The target is a peptidase M15A C-terminal domain-containing protein: MDRQEIIDALKGYFGIGELVCDHIHARWGDHSWQFLDTDYLHCLLILRRDVLKVRMACNHGGHHQRGMRCNRCGLVLTKKRPYISAHVLGKAGDFTVEGMTAEQARGLIKANADKFPCRVRIEGGVSWLHFDVIDQVGVAEKVYEFRV

The starting design is a 74-residue minibinder: MSKKLKDEEEDFMLFAQAFRRFVRSVKKGKGYSKEEIEQQLKTFEDMAETLGRYRRVLPKPLIRFVRRRFLKKS

Computed backbone of the complex, before any changes:
Amino acid sequence: MDRQEIIDALKGYFGIGELVCDHIHARWGDHSWQFLDTDYLHCLLILRRDVLKVRMACNHGGHHQRGMRCNRCGLVLTKKRPYISAHVLGKAGDFTVEGMTAEQARGLIKANADKFPCRVRIEGGVSWLHFDVIDQVGVAEKVYEFRV
Amino acid sequence: MSKKLKDEEEDFMLFAQAFRRFVRSVKKGKGYSKEEIEQQLKTFEDMAETLGRYRRVLPKPLIRFVRRRFLKKS
Repeated sequence: MDRQEIIDALKGYFGIGELVCDHIHARWGDHSWQFLDTDYLHCLLILRRDVLKVRMACNHGGHHQRGMRCNRCGLVLTKKRPYISAHVLGKAGDFTVEGMTAEQARGLIKANADKFPCRVRIEGGVSWLHFDVIDQVGVAEKVYEFRV
Repeated sequence: MSKKLKDEEEDFMLFAQAFRRFVRSVKKGKGYSKEEIEQQLKTFEDMAETLGRYRRVLPKPLIRFVRRRFLKKS
């Protein structure tokens, strides 16, 4: 799939305002899709459509910093180092998954590792599903679970 | 005034990150047809029109350079 085909498919599952912070969405509207990484978008489509197959919520219900973040976001303004830069790079999202815990969702992702076109990372030990496409040097696993 | 300057710089930085990501993907030669490159360049041109003081100095020359490098060859 090319980038536009991936975006068109994702529009059936997410609004762009859900996947980026309010600052980005207010400024760029539908152009905000252009800030999200292509591999992230492709892996997110597979995650939603082919792996979890249930509703995933990013920036809903009072959540504003679960998607892509800009330098005006509170979580970015308070950081002393670039560790959370996956969200700033448009390579990450945090999700609530309908009808299952984050641990259950992580299990499904691991069981379906071969469906992803590139390496993906998930964060263990948290109550939400963190999902990103950051390259981790020295990691062989297709699905890498990390802890902060 | 400084808030407006910061906002314009943030807008430009987001554009530049997205454009650089696109150029890197084209250089890798992964999945981009000439038609897809042209469509993406058109999208970046539309975005560049909204960049305030930065719209003429950097985005348009870069878009023209990428078009020449990747679309002029038959």

The binder's first two helices cover a patch formed by target Ile24, Trp28, His31, Gln34 and Phe35, with charged target residues Asp2, Arg27, Asp37 and Arg72 around it. Nothing here is measured in a lab: every structure and outcome is a computer prediction.

Each design is compared with the parent sequence, the best so far. Residues belong to the binder unless marked as the target's.

## Glu10, Gly31 and Tyr32

Problem: Glu10 hydrogen-bonds to target Asn71, Gly31 has no steady partner, and Tyr32 grazes target Arg3. What happens with arginine in place of Glu10, glutamate in place of Gly31 and phenylalanine in place of Tyr32?

Solution: The design ranks far lower, with no reliable bound structure. Losing the hydrogen bonds may matter, but no substitution is isolated.

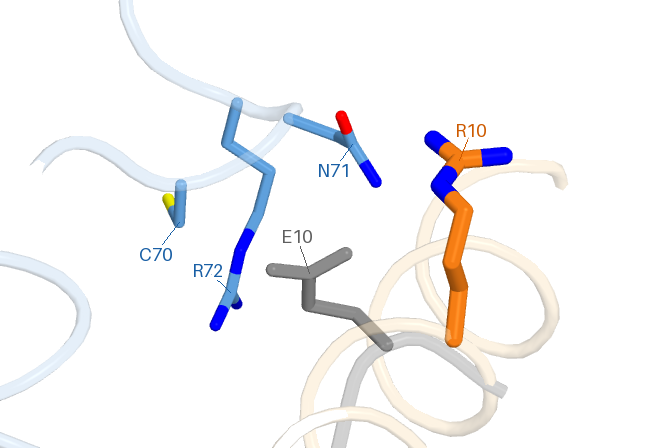
Arginine in place of Glu10, overlaid on the parent pose near target Asn71 and Arg72, with the old side chain gray, the new orange and the target blue. Throughout, dashed lines are the polar contacts of just the one model drawn; the text counts only contacts that most of the models share.

## Asp11, Gln40 and Leu51

Problem: Asp11 forms a salt bridge with target Arg27, Gln40 brushes target Gln34, and Leu51 rests on target Trp28. What about tryptophan in place of Asp11, asparagine in place of Gln40 and isoleucine in place of Leu51?

Solution: Predicted affinity decreases sharply, and the binder's placement is uncertain. One possible cause is that bulky, neutral tryptophan cannot keep the salt bridge.

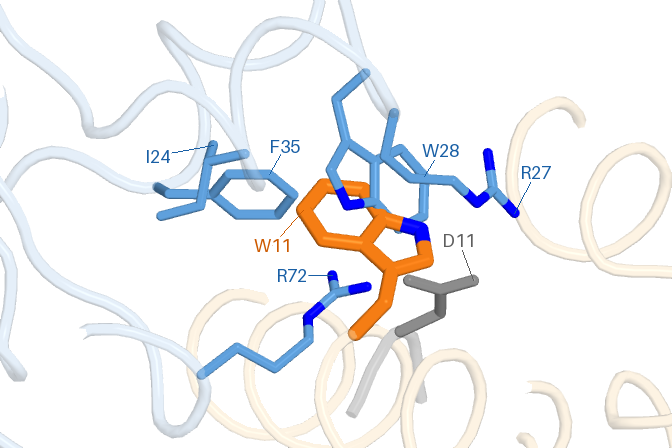
Tryptophan in place of Asp11, overlaid on the parent pose near target Arg27 and Trp28.

## Ala18 and Tyr32

Problem: Ala18 sits against target Phe35, and Tyr32 skims target Arg3. How do glutamate in place of Ala18 and phenylalanine in place of Tyr32 fare?

Solution: This is expected to be a much weaker binder, without a dependable pose. A charge may suit the aromatic surface poorly, though the Tyr32 substitution could also contribute.

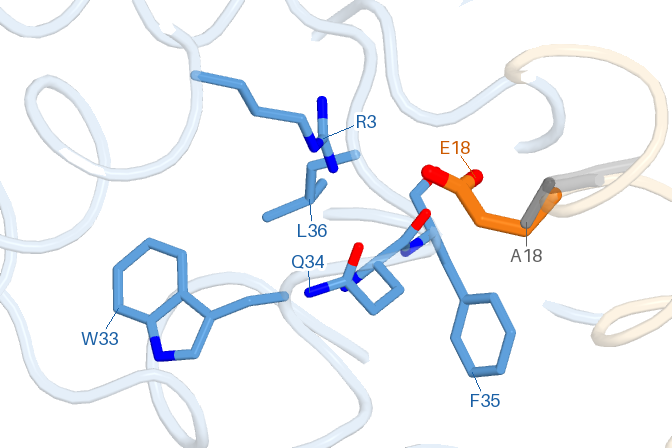
Glutamate in place of Ala18, overlaid on the parent pose near target Phe35.

## Thr50 and Leu51

Problem: Thr50, ending helix 2, hydrogen-bonds to target Arg27, while Leu51 touches target Trp28. What follows from tryptophan in place of Thr50 and aspartate in place of Leu51?

Solution: The design ranks lower and does not dock convincingly. Added bulk or a lost nonpolar contact could be responsible.

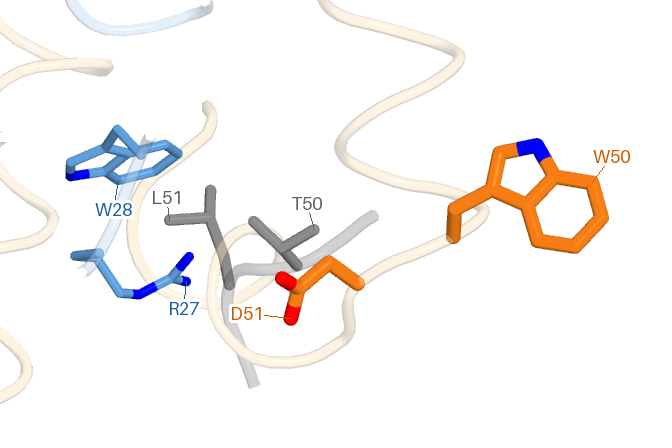
Tryptophan in place of Thr50 and aspartate in place of Leu51, overlaid on the parent pose near target Arg27 and Trp28.

## Asp11, Leu14 and Asp46

Problem: Asp11 pairs with target Arg27, Leu14 contacts target Ile24 and Phe35, and Asp46 grazes target His31. What about glutamate in place of Asp11, histidine in place of Leu14 and arginine in place of Asp46?

Solution: Predicted affinity decreases. With no trustworthy pose, contacts cannot tell us why.

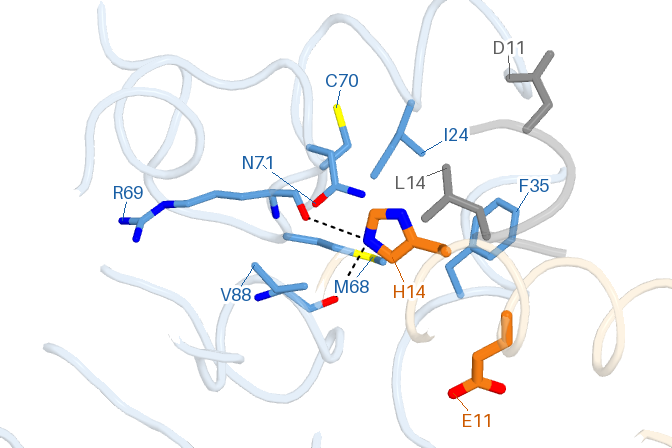
Histidine in place of Leu14 and glutamate in place of Asp11, with target Ile24, Phe35 and Met68.

## Asp11

Problem: Besides its salt bridge, Asp11 lies against target Arg27 and Trp28. What does serine in place of Asp11 do alone?

Solution: It is expected to give a weaker binder, and the pose is unresolved. Short, neutral serine probably misses the attraction to the target's arginine.

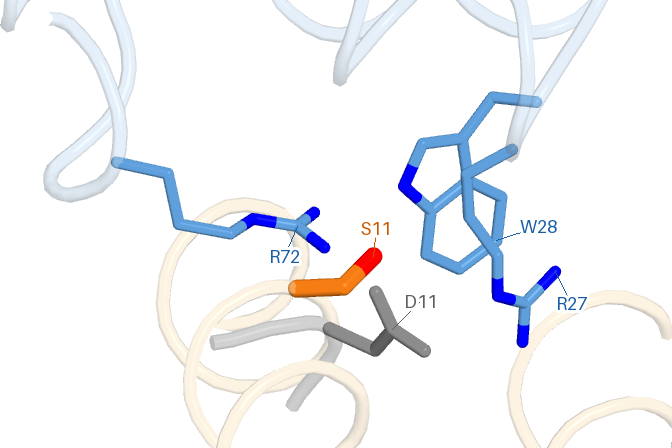
Serine in place of Asp11, overlaid on the parent pose near target Arg27 and Trp28.

## Leu14

Problem: Leu14 reaches from helix 1 to target Ile24 and Phe35. How does glutamate in place of Leu14 compare?

Solution: It ranks far lower, with no credible complex. Burying a charge against these oily side chains likely costs favorable interactions with water.

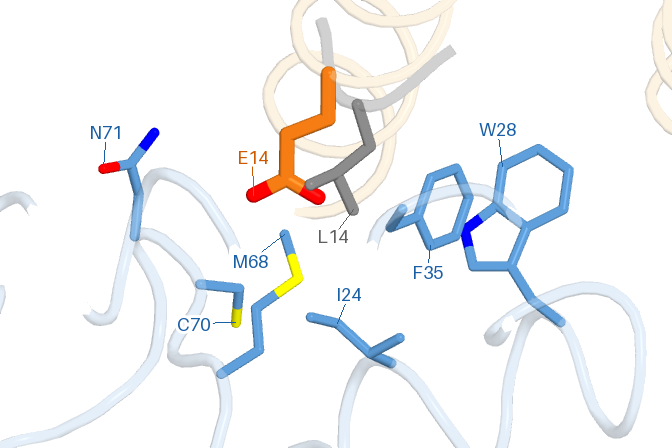
Glutamate in place of Leu14, overlaid on the parent pose near target Ile24 and Phe35.

## Met47

Problem: Met47, on helix 2, nestles among target Trp28, His31, Gln34 and Phe35. What about phenylalanine in place of Met47?

Solution: Predicted affinity decreases steeply, leaving no reliable pose. Both residues are hydrophobic, so shape probably matters: methionine bends where a rigid ring cannot.

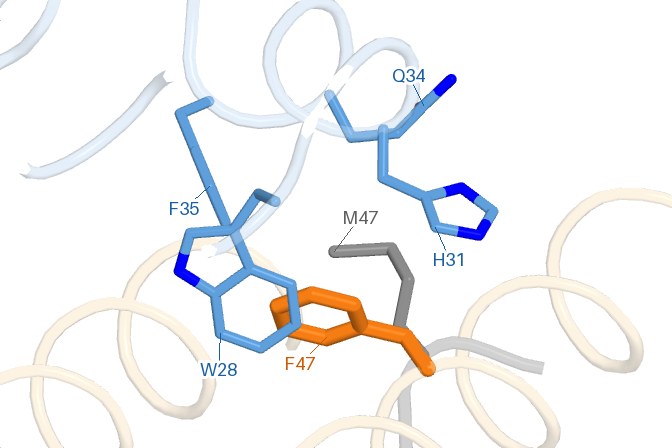
Phenylalanine in place of Met47, overlaid on the parent pose among target Trp28, His31, Gln34 and Phe35.

## Gly31

Problem: Gly31, in the loop between the first two helices, makes no lasting target contact. What happens with phenylalanine in place of Gly31?

Solution: The design ranks higher and becomes the parent sequence. Phe31 lies against target Thr38, and its backbone hydrogen-bonds to that of target Arg3. Tyr32 also settles onto target Arg3, and Thr50 onto target Trp28. The ring seems to anchor the loop, widening the interface.

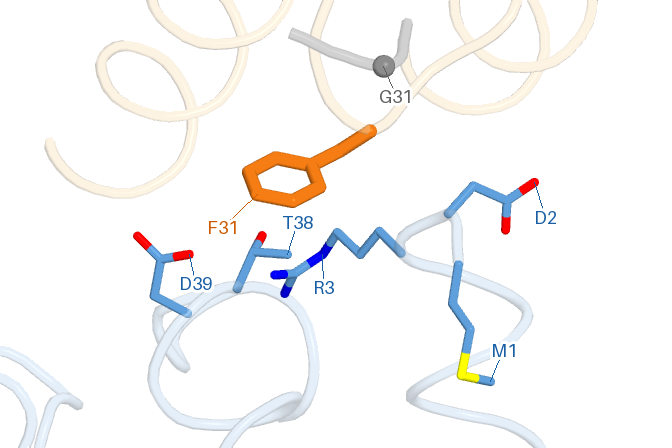
Phenylalanine in place of Gly31, with target Arg3 and Thr38.

## Asp11 and Thr50

Problem: Asp11 now bonds to target Arg27 and Trp28, and Thr50 touches that same tryptophan. What about glutamate in place of Asp11 and isoleucine in place of Thr50?

Solution: A much weaker binder is expected, with uncertain placement. Charge is unchanged, so glutamate's extra length or isoleucine's branched bulk may fit badly.

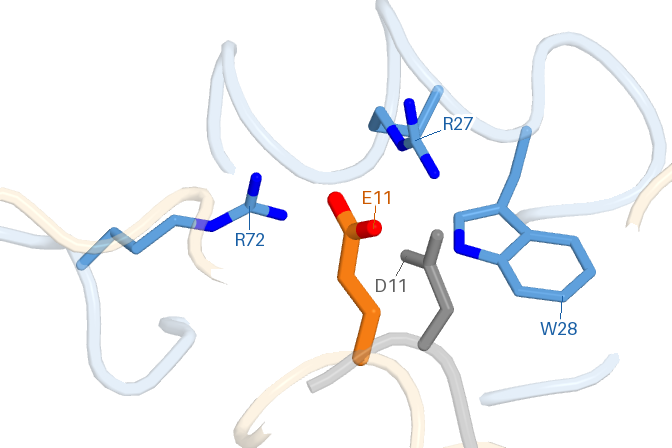
Glutamate in place of Asp11, overlaid on the parent pose near target Arg27 and Trp28.

## Lys30 and Glu36

Problem: Loop residue Lys30 lacks a steady partner, and Glu36 on helix 2 touches target Asp2, another acid. How do arginine in place of Lys30 and glutamine in place of Glu36 fare?

Solution: Predicted affinity increases, and both are carried forward. Arg30 forms a salt bridge with target Asp39, Gln36 hydrogen-bonds to target Asp2, and Glu10 trades target Asn71 for target Arg72. Added attraction and relieved repulsion may each help.

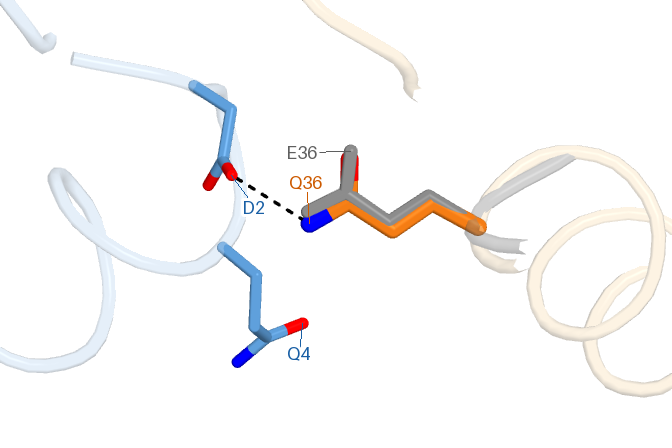
Glutamine in place of Glu36, with target Asp2 and Gln4.

## Thr50

Problem: In this parent sequence, Thr50 hydrogen-bonds to target Arg27 through both backbone and side chain. What does methionine in place of Thr50 do?

Solution: The design ranks about the same and is not kept. Met50 retains the backbone bond and leans on target Arg27 and Trp28, perhaps offsetting the lost hydroxyl bond.

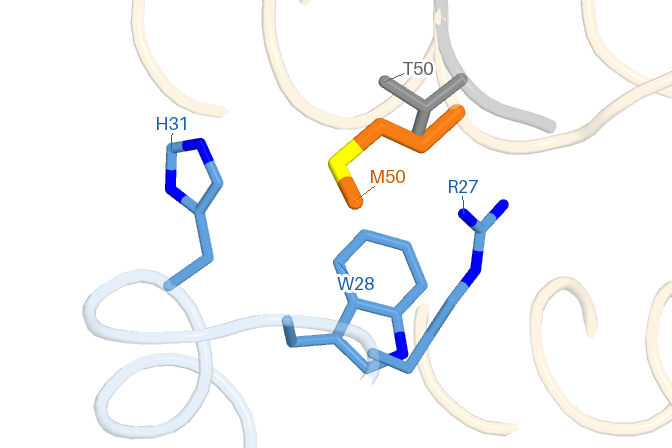
Methionine in place of Thr50, with target Arg27 and Trp28.

## Gln17, Thr50 and Pro61

Problem: Gln17 skims target Met68, Val88 and Leu89, Thr50 bonds to target Arg27, and Pro61 on helix 3 has no steady contact. What about methionine in place of both Gln17 and Thr50, with alanine in place of Pro61?

Solution: This is expected to be a stronger binder, and it becomes the parent sequence. Met17 meets target Phe35 and Leu89, Met50 sits as before, and Ala61 stays off the interface. Glu10 returns to target Asn71. Since Met50 alone changes little, Met17's hydrophobic packing is a plausible cause, though Ala61 or the combination could matter.

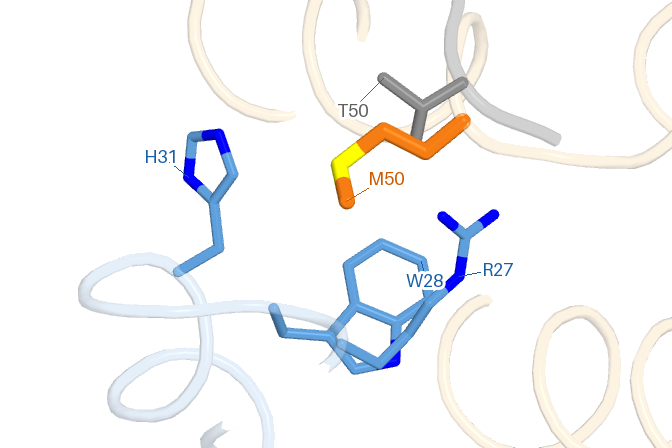
Methionine in place of Thr50, with target Arg27, Trp28 and His31.

## Asp46 and Arg55

Problem: Asp46 just reaches target His31, and Arg55 on helix 3 has no regular partner. What follows from glutamate in place of Asp46 and tyrosine in place of Arg55?

Solution: Predicted affinity holds about level, so the parent sequence stays. The longer Glu46 rests on target His31 without evident benefit, and Tyr55 finds no partner.

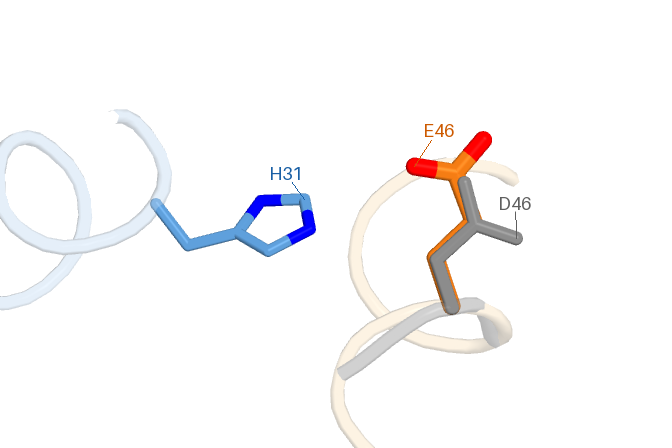
Glutamate in place of Asp46, with target His31.

## Lys27

Problem: Lys27 on helix 1 makes no consistent target contact. What about arginine in place of Lys27?

Solution: The ranking hardly moves, and the substitution is dropped. Arginine keeps the charge and also stays off the target, which probably explains it.

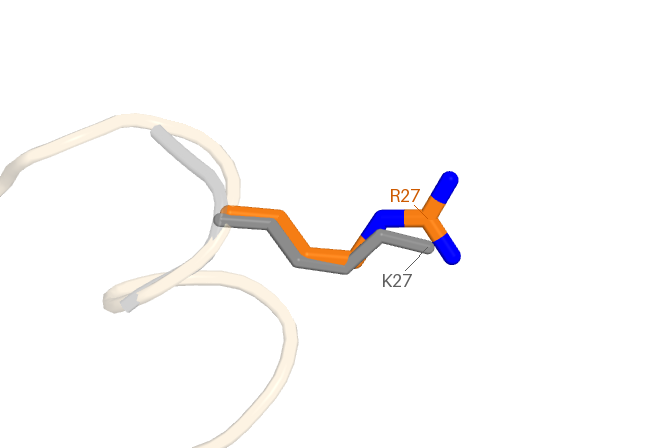
Arginine in place of binder Lys27, with no target residue close enough to draw.

## Asp7 and Phe31

Problem: Asp7 forms a salt bridge with target Arg72, and Phe31 contacts target Arg3 and Thr38. How do tyrosine in place of Asp7 and isoleucine in place of Phe31 compare?

Solution: The design ranks far lower. Tyr7 touches target Arg72 without a salt bridge, Ile31 loses hold of the target, and Tyr32 leaves target Arg3. The released loop is a likely cause, but Tyr7 may contribute.

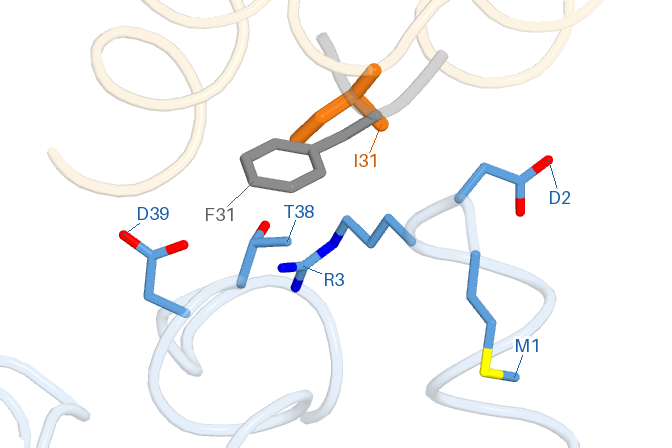
Isoleucine in place of Phe31, with target Arg3 and Thr38.

## Asp7 and Arg53

Problem: Asp7 pairs with target Arg72, while loop residue Arg53 has no steady contact. What happens with asparagine in place of Asp7 and proline in place of Arg53?

Solution: Predicted affinity is essentially unchanged, and neither is kept. Pro53 stays off the interface, and Asn7 hydrogen-bonds to target Arg72, suggesting that a neutral polar partner suffices.

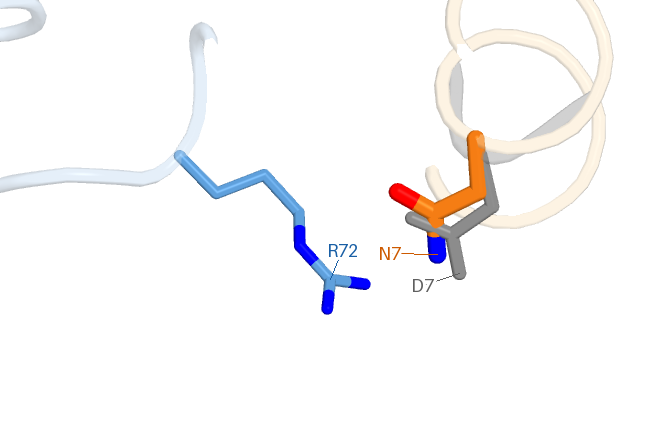
Asparagine in place of Asp7, with target Arg72.

## What this target wants

The best design has methionine in place of Gln17 and Thr50, arginine in place of Lys30, phenylalanine in place of Gly31, glutamine in place of Glu36 and alanine in place of Pro61. It ranks far higher than the start: MSKKLKDEEEDFMLFAMAFRRFVRSVKKGRFYSKEQIEQQLKTFEDMAEMLGRYRRVLPKALIRFVRRRFLKKS

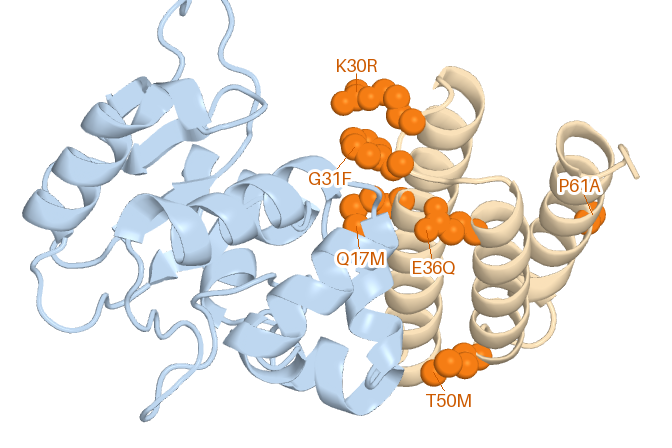
The final complex, with the target pale blue, the binder pale orange and substituted side chains as orange spheres.

The predictions favor a nonpolar center over target Ile24, Trp28 and Phe35: leucine at binder position 14, flexible methionine at 47, and probably alanine at 18 and methionine at 17. Beside it, they favor Asp11 for target Arg27, and Phe31 to bring the loop onto target Arg3 and Thr38. Arg30 and Gln36 are favored as a pair opposite target Asp39 and Asp2. Position 7 accepts aspartate or asparagine, and position 50 threonine or methionine.

The predictions disfavor glutamate at 14, phenylalanine at 47 and serine at 11. Larger residues at 11, glutamate at 18 and isoleucine at 31 also look risky, though each appears only alongside other substitutions.